# Nanobody design against a MIP18 family-like domain-containing protein from Chloroflexota

Target sequence: MVDAGQLRSAILEKMATVIDPESGVDVVRMRLIEDLAVDDAGRVSYTFRPSSAFCPIAVPLADAIQRAVAEVPGVASQEVQIIGFALSEELAAALKQAIEEKLRQVKGKAGEEPPSAKE

Starting nanobody, numbered sequentially along the chain: QVQLVESGGGLVQAGGSLRLSCAASGITSPPYYMGWYRQAPGKERELVAGIYIEYDITYYADSVKGRFTISRDNAKNTVYLQMNSLKPEDTAVYYCAAILDPDNLGPYWGQGTQVTVSS

This is the structural model for those sequences.
């Protein structure tokens, strides 16, 4: 159980450390993050709108944002939507799949099971 | 220091094939992402195909699915774009892009190579 208001503020502060390389300004001041919501279980959702529809950094920038949010104590999960990019649904699905794979690897190494629990 | 060198463009008749190559030099480890983008006259640059080497995930624009294939040779830090069943609307300057890691988003771009598909 977390204080969702305090967690939301901590997430915003952490997101502000991620710099959009096109502008040199953090992603929060650039208004690239929309609809940030946090619940009492530490479930986080937000929308990422890249600054350009064909910005080649959209996915790795979204990855950088997700990695930064995951470092905030109390964050249990993230649901990210990418909009304003020609392949937003496909890219968001790919990011979600990649994050889920990394989470499975981390949980498989939590000390109760050997690495690569499935063999 | 980091350089992307593209090759393989040219003039081809509709229905033909071309293979583009992009070699990355001046790097010490495989990039996080490499991808192909294109820009036709009067249009914005768009993604054609990309590979997130970090996750081994490939993506294609809907307009090229089934016709184009991206592949890589990590030993040479090179990505390829096999373009089959070419159409006049595939005419564009094709650019290679690379992103080294989420903390160094760049991006790095090649100079582009012209692909012209005649009817």
């Amino acid at each position: 159980m977390v204080d969702a208001g305090q967690l939301r503020s901590a997430i915003l502060e952490k997101m502000a450390t991620v710099i959009d390389p096109e502008s040199g300004v953090d992603v929060v001041r650039m208004r690239l993050i929309e609809d940030l919501a946090v619940d009492d279980a530490g479930r986080v959702s937000y929308t990422f709108r890249p600054s350009s529809a064909f910005c080649p950094i959209a996915v790795p920038l979204a990855d950088a944002i997700q990695r930064a949010v995951a470092e905030v104590p109390g964050v249990a999960s993230q649901e990210v939507q990418i909009i304003g990019f020609a392949l937003s649904e496909e890219l968001a699905a790919a990011l979600k799949q990649a994050i889920e794979e990394k989470l499975r690897q981390v949980k498989g190494k939590a000390g109760e099971e050997p690495p690569s629990a499935k063999e | 220091q980091v350089q992307l060198v593209e090759s393989g463009g040219g003039l081809v008749q509709a229905g033909g094939s071309l293979r583009l190559s992009c070699a990355a030099s001046g790097i010490t480890s495989p990039p996080y992402y490499m991808g192909w983008y294109r820009q036709a006259p009067g249009k914005e640059r768009e993604l054609v195909a990309g590979i997130y080497i970090e996750y081994d995930i490939t993506y294609y624009a809907d307009s090229v699915k089934g016709r184009f294939t991206i592949s890589r040779d990590n030993a040479k830090n090179t990505v390829y774009l096999q373009m089959n069943s070419l159409k006049p609307e595939d005419t564009a300057v094709y650019y290679c892009a690379a992103i080294l890691d989420p903390d160094n988003l760049g991006p790095y771009w090649g100079q582009g190579t012209q692909v012209t598909v005649s009817s």

Nothing here is tested at the bench: all structures and effects on binding are computed predictions.

## Round 1

Ile57Phe + Tyr59His, in the binder's CDR2, comes out behind the starting design in the prediction. Originally Ile57 rests on target Ala94 and Tyr59 on target Leu91, both in a helix. The variant has no reliable pose. Histidine may cover leucine less well than tyrosine does, but the replacements cannot be judged separately.

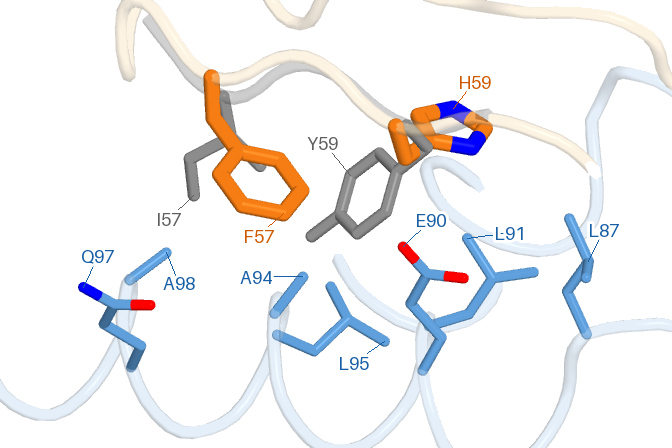
Tyr59His and Ile57Phe, overlaid on the earlier pose near target Leu91 and Ala94, with old side chains gray, new ones orange and target residues blue. Throughout, dashed lines are the polar contacts of just the one model drawn; the text follows the consensus of the predictions, so the two can differ.

## Round 2

With Tyr55Leu + Leu105Tyr, the nanobody is less likely to bind, by the model. Binder Tyr55 hydrogen-bonds to target Asp63 and Arg67, which leucine's side chain cannot do, and lies against Ala98 and Lys102. In CDR3, Leu105 sits among target Pro21, Pro60 and Leu61, where tyrosine might be too bulky. The model cannot place the variant with confidence, and both replacements are dropped.

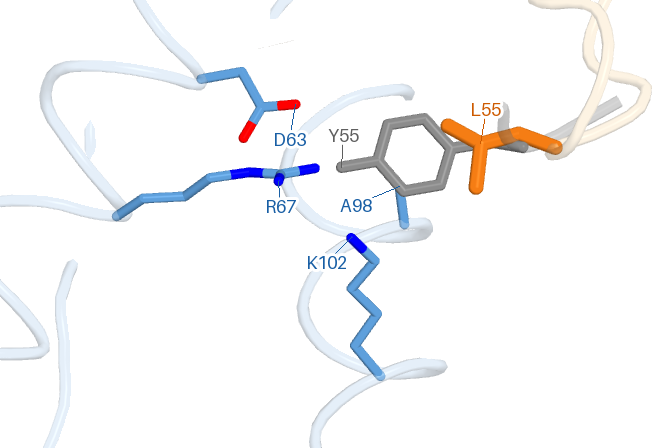
Tyr55Leu, overlaid on the earlier pose beside target Asp63, Arg67, Ala98 and Lys102.

## Round 3

Tyr55His alone is computed to be unfavorable, and no dependable pose emerges. Histidine can form hydrogen bonds but is shorter than tyrosine. With these neighbors in CDR2, it may be unable to bridge target Asp63 and Arg67.

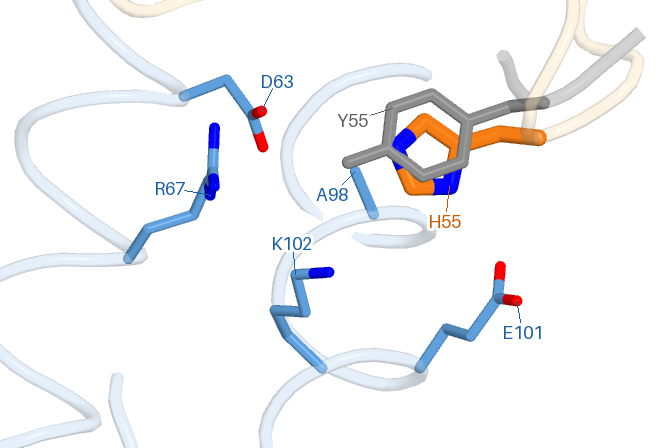
Tyr55His near target Asp63, Arg67, Ala98 and Lys102.

## Round 4

Glu54Arg + Tyr59Arg falls behind in the prediction. Binder Glu54 forms a salt bridge with target Lys102, so arginine could turn attraction into repulsion. The other replacement brings a charge to the position facing hydrophobic target Leu91. Either might hurt, but the variant's pose is too uncertain to tell.

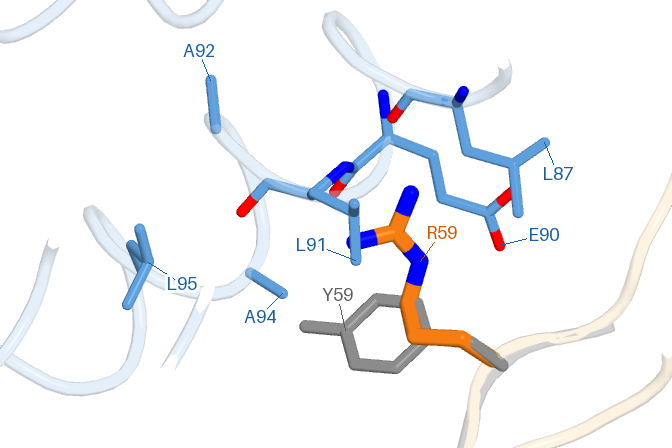
Tyr59Arg, overlaid on the earlier pose near target Leu87, Glu90 and Leu91.

## Round 5

Tyr52Arg + Ala97Leu + Pro102Ala + Leu105Ala makes binding less likely, by the model. Binder Tyr52 lies against target Val59, an unpromising partner for a charge, while Ala97 has no lasting target contact. The new alanines offer less surface where binder Pro102 meets target Arg67 and Leu105 meets target Pro21, Pro60 and Leu61. No trustworthy pose results, and no single replacement can be blamed.

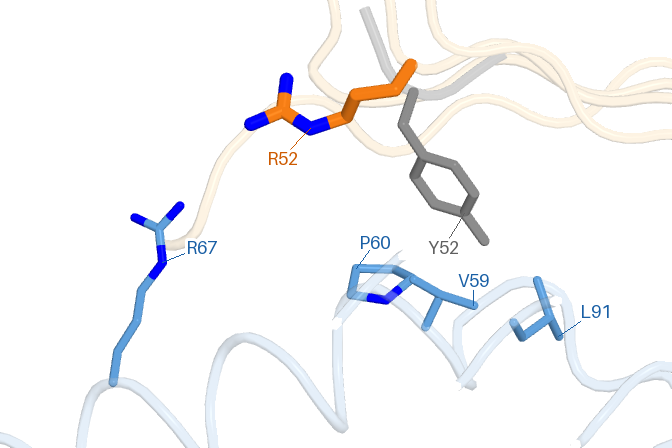
Tyr52Arg, overlaid on the earlier pose near target Val59, Pro60, Arg67 and Leu91.

## Round 6

Gly106Asn, in CDR3, is computed to be unfavorable. The glycine only grazes target Pro21, so lost contact hardly explains why the variant lacks a settled pose. The loop may need a backbone shape that glycine adopts most easily.

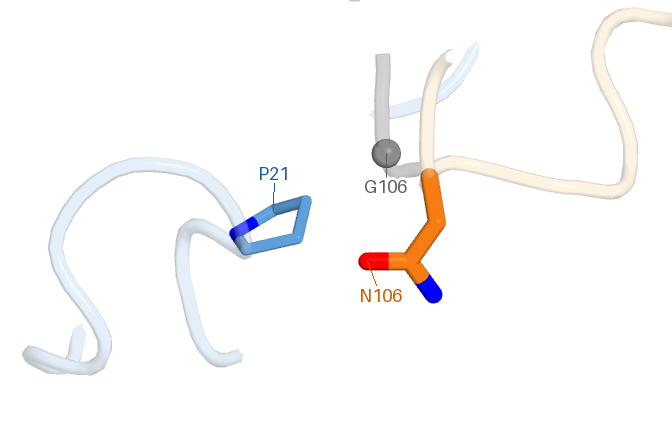
Gly106Asn beside target Pro21.

## Round 7

Tyr32Trp, in CDR1, comes out behind in the prediction. The tyrosine lies against target Pro60 and Asp63 and hydrogen-bonds to the aspartate. Tryptophan is larger and lacks the hydroxyl, which may be why the model finds no convincing placement. The starting nanobody remains the best design so far.

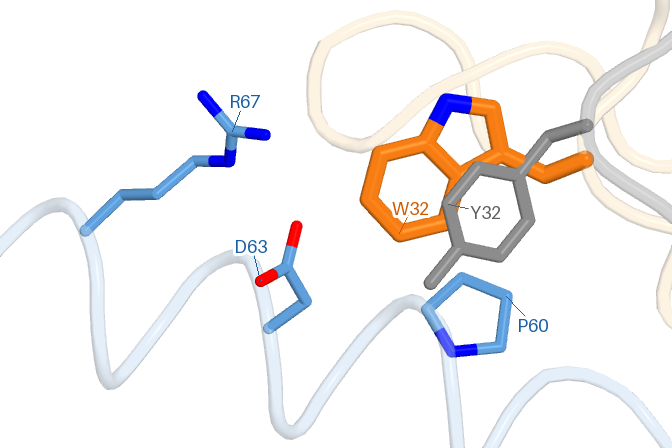
Tyr32Trp near target Pro60, Asp63 and Arg67.

## Round 8

Tyr52Ile + Tyr55His + Ile57Trp + Thr58Ser comes out ahead in the prediction and becomes the best design so far. The pose shifts. Binder Ile52 meets target Pro60 and Asp63 instead of Val59, while Trp57 covers Val59 as well as Ala94. His55 keeps only the hydrogen bond to target Asp63, and position 58 stays out of steady contact.

Elsewhere, binder Tyr32 gains a hydrogen bond to the backbone of target Pro60, while Tyr59 leaves target Leu91 and Leu105 leaves Pro60. Trading bulk between positions 52 and 57 may seat CDR2 better, though no replacement is isolated. Tyr55His, unfavorable alone, is at least tolerated in this company.

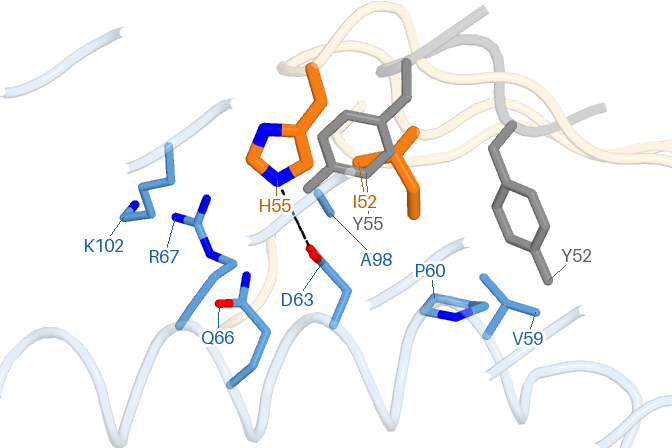
Tyr55His and Tyr52Ile near target Val59, Pro60, Asp63 and Arg67.

## Round 9

Trp57Phe + Pro107Leu is more likely to bind, by the model, and both are kept. Binder Phe57 gives up target Val59 but settles against Leu91, Ala94 and Leu95. In CDR3, Pro107 only brushes target Ile57, whereas leucine rests on both Pro56 and Ile57. Better hydrophobic coverage at either site could account for the gain.

Binder Tyr59 also regains target Leu91, Tyr32 loses target Arg67, and Asp62 moves away from the like charge of target Glu90. Phe57 also appeared in round 1, so its setting probably matters.

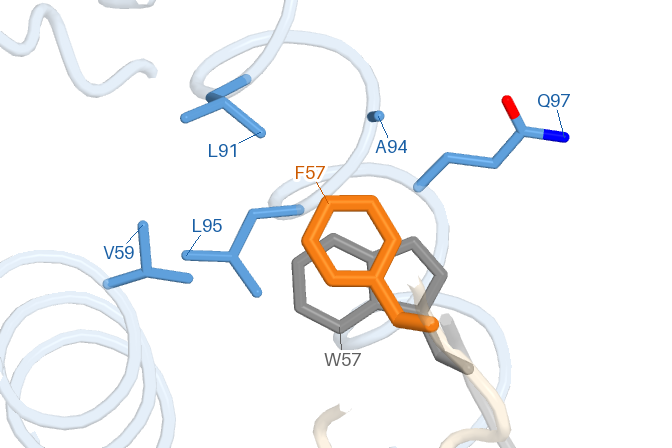
Trp57Phe near target Val59, Leu91, Ala94 and Leu95.

## Round 10

Tyr59Met is computed to be favorable and is carried forward. Tyrosine touches target Val59 and Leu91; methionine keeps these and adds Leu87 and Glu90. A flexible, nonpolar chain probably follows this surface better than a rigid ring or a charged group. Binder Tyr33 also gains target Val59, and framework Glu44 and Glu46 meet target Phe54. Binder His55 loses target Lys102, and Ile99 loses target Ile57.

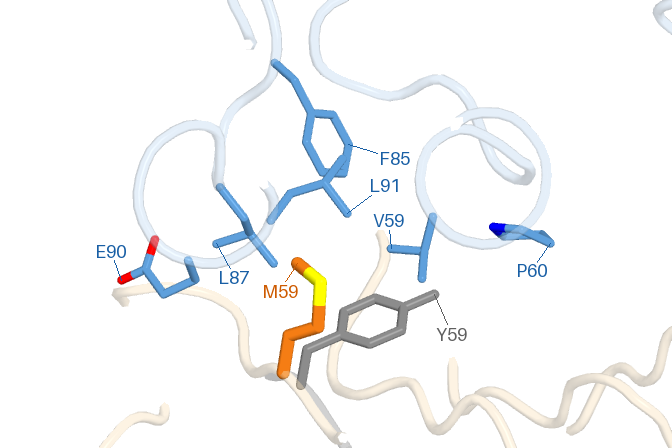
Tyr59Met among target Val59, Leu87, Glu90 and Leu91.

## Round 11

Pro102Phe, in CDR3, comes out about level in the prediction and is not kept. The ring retains proline's contact with target Arg67 and adds Ala64. Binder His55 gains target Arg67 but leaves Ala98, and Tyr32 no longer lies against target Asp63. These gains and losses may cancel.

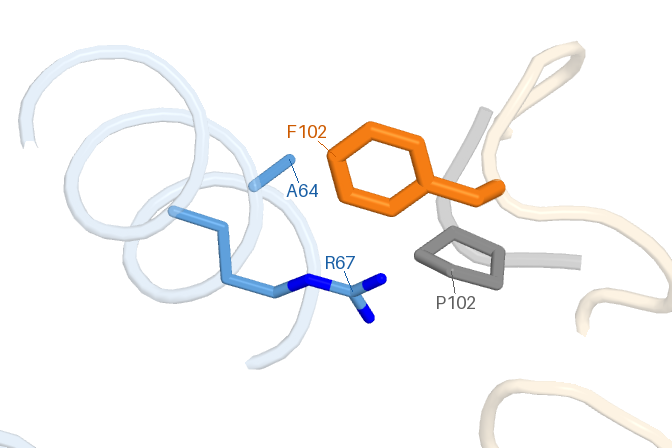
Pro102Phe beside target Ala64 and Arg67.

## Round 12

Tyr32Trp + Phe57Val + Leu105Ile + Leu107Ile is far less likely to bind, by the model, and yields no reliable pose. Tyr32 hydrogen-bonds to target Asp63 and the Pro60 backbone, and its replacement was already unfavorable alone. Valine has less reach than Phe57, which here spans target Val59, Ala94 and Ala98. Isoleucine branches nearer the backbone than leucine, possibly spoiling the fit of Leu105 on target Pro21, Leu61 and Ala64, or of Leu107 on target Pro56 and Ile57. Each replacement's share is unknown.

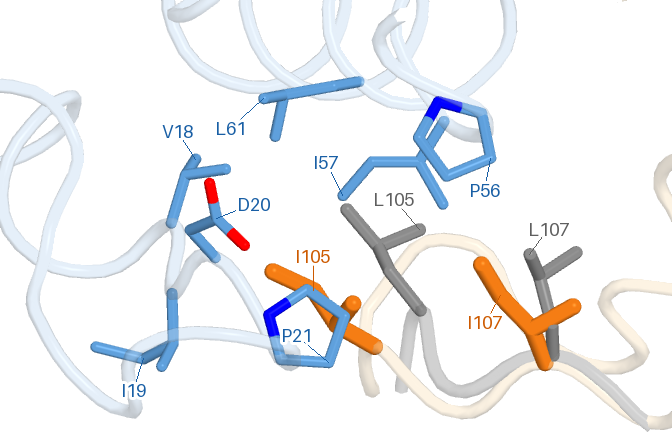
Leu105Ile and Leu107Ile, overlaid on the earlier pose near target Pro21, Pro56, Ile57 and Leu61.

## Round 13

His55Phe + Ile99Gln lands far behind in the prediction. Phe55 still touches target Ala98 but cannot keep histidine's hydrogen bond to Asp63. In CDR3, Gln99 stays on target Pro60, now presenting a polar amide to a nonpolar ring. Either change could be costly.

Binder Glu54 also loses a salt bridge to target Arg67, while Tyr32 loses packing on target Pro60 and Ile52 on Asp63. New bonds to Arg67 from binder Asp103 and the Pro102 backbone apparently do not compensate, nor does Leu105 reaching target Pro60.

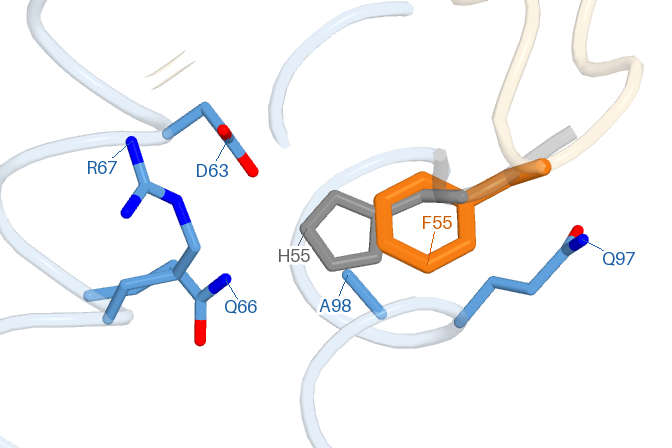
His55Phe near target Asp63, Arg67 and Ala98.

## Round 14

Ile99Thr comes out ahead in the prediction, giving a new best design so far. Both side chains touch target Pro60, and binder His55 loses target Ala98, so the contacts do not explain the gain. Threonine keeps isoleucine's branching next to the backbone with less bulk, which may suit the space.

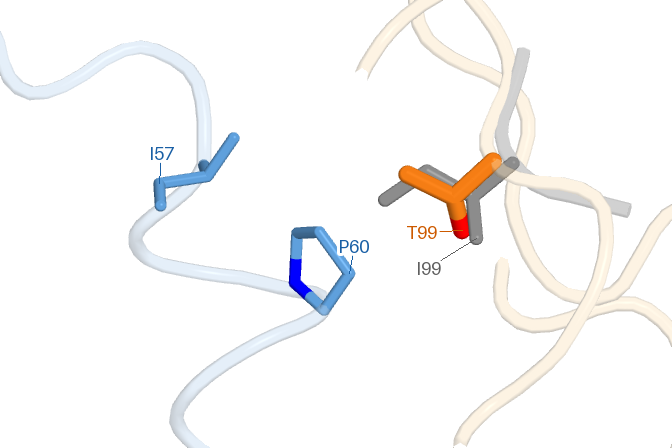
Ile99Thr near target Ile57 and Pro60.

## Round 15

His55Tyr + Phe57Leu + Met59Tyr + Thr99Ile is computed to be unfavorable. The pose shifts. Where His55 now only skims the target, Tyr55 hydrogen-bonds to target Asp63 and Arg67 and reaches Leu95, Ala98 and Ile99. Binder Leu57 keeps target Ala94 and trades Ala98 for Leu91 and Leu95. Binder Ile99 adds target Ile57, and Glu54 gains a salt bridge to target Lys102.

Against this, Tyr59 gives up target Leu87 and Glu90. Binder Tyr32 loses its packing on target Asp63 and its hydrogen bonds to the Pro60 and Ala64 backbone. These losses may outweigh the many new contacts.

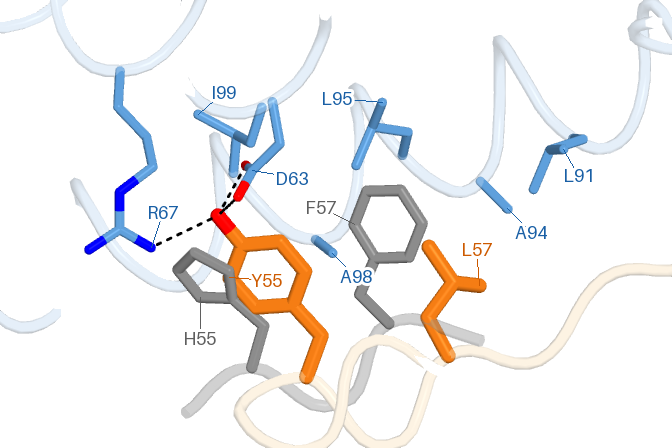
His55Tyr and Phe57Leu near target Asp63, Arg67, Leu91, Ala94, Leu95 and Ala98.

## Round 16

With Met59Tyr + Gly106Pro, binding is much less likely, by the model. Tyr59 again misses target Leu87 and Glu90. Binder Tyr33 leaves target Val59, and Glu44 and Glu46 leave target Phe54, undoing gains from round 10, although Glu54 pairs with target Lys102. Pro106 meets target Pro21 more fully than glycine does but may constrain CDR3. Its own effect is not isolated.

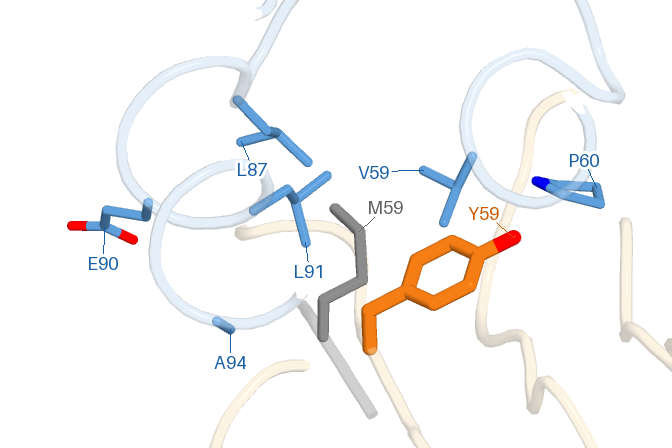
Met59Tyr among target Val59, Leu87, Glu90 and Leu91.

## Round 17

Thr99Asn is computed to be strongly unfavorable. Asparagine still touches target Pro60, so the contacts offer no explanation. Like glutamine in round 13, it carries an amide and lacks the branching next to the backbone shared by threonine and isoleucine. Shape may therefore matter more than size alone.

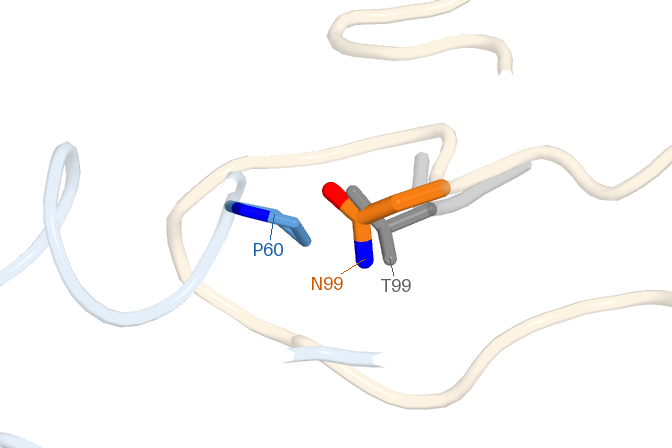
Thr99Asn beside target Pro60.

## Round 18

Tyr33Pro, in CDR1, comes out far behind in the prediction, with no credible pose. The tyrosine covers target Val59 and Pro60. Proline removes that aromatic surface and restricts the backbone, possibly disturbing neighboring Tyr32 too.

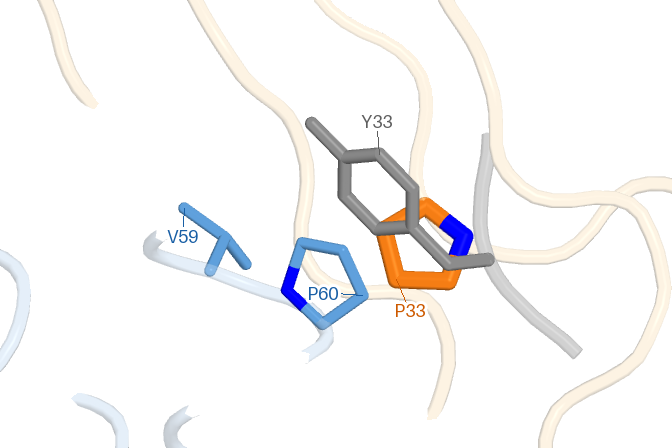
Tyr33Pro near target Val59 and Pro60.

## The resulting design

The best design overall comes from round 14 and carries Tyr52Ile + Tyr55His + Ile57Phe + Thr58Ser + Tyr59Met + Ile99Thr + Pro107Leu. It is far more likely to bind than the starting nanobody, by the model, and its interface is predicted with confidence.

Final sequence: QVQLVESGGGLVQAGGSLRLSCAASGITSPPYYMGWYRQAPGKERELVAGIIIEHDFSMYADSVKGRFTISRDNAKNTVYLQMNSLKPEDTAVYYCAATLDPDNLGLYWGQGTQVTVSS

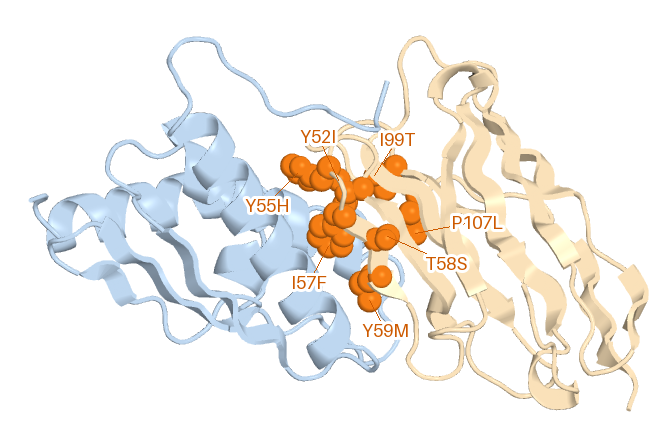
The whole final complex, with the target pale blue, the binder pale orange and side chains that differ from the start as orange spheres.

## What the target wants from a binder

The predictions favor tyrosines at binder positions 32 and 33 over the target helix bearing Val59, Pro60 and Asp63. Tyr32 supplies hydrogen bonds to Asp63 and the helix backbone, and Tyr33 supplies aromatic cover. Nearby they favor a small, branched threonine at binder position 99, while Glu54 pairs with target Arg67.

The surrounding surface is largely hydrophobic. The clearest preference is flexible methionine at binder position 59, against target Val59, Leu87 and Leu91. Favored in combination are Ile52 on target Val59 and Asp63, Phe57 on target Ala94 and Ala98, and Leu107 on target Pro56 and Ile57. Binder Leu105 covers target Pro21, Leu61 and Ala64, and framework Tyr37 and Trp109 flank target Pro56. The preference at binder position 55 depends on its neighbors, and phenylalanine at 102 brings no predicted gain.

The predictions argue against tryptophan at binder position 32, proline at 33, and asparagine at 99 or 106. Arginines in CDR2, glutamine at 99 and proline at 106 are also suspect, though each appears only in combination. Added contacts alone do not ensure a better prediction, particularly when Tyr32 or Met59 contacts are lost along the way.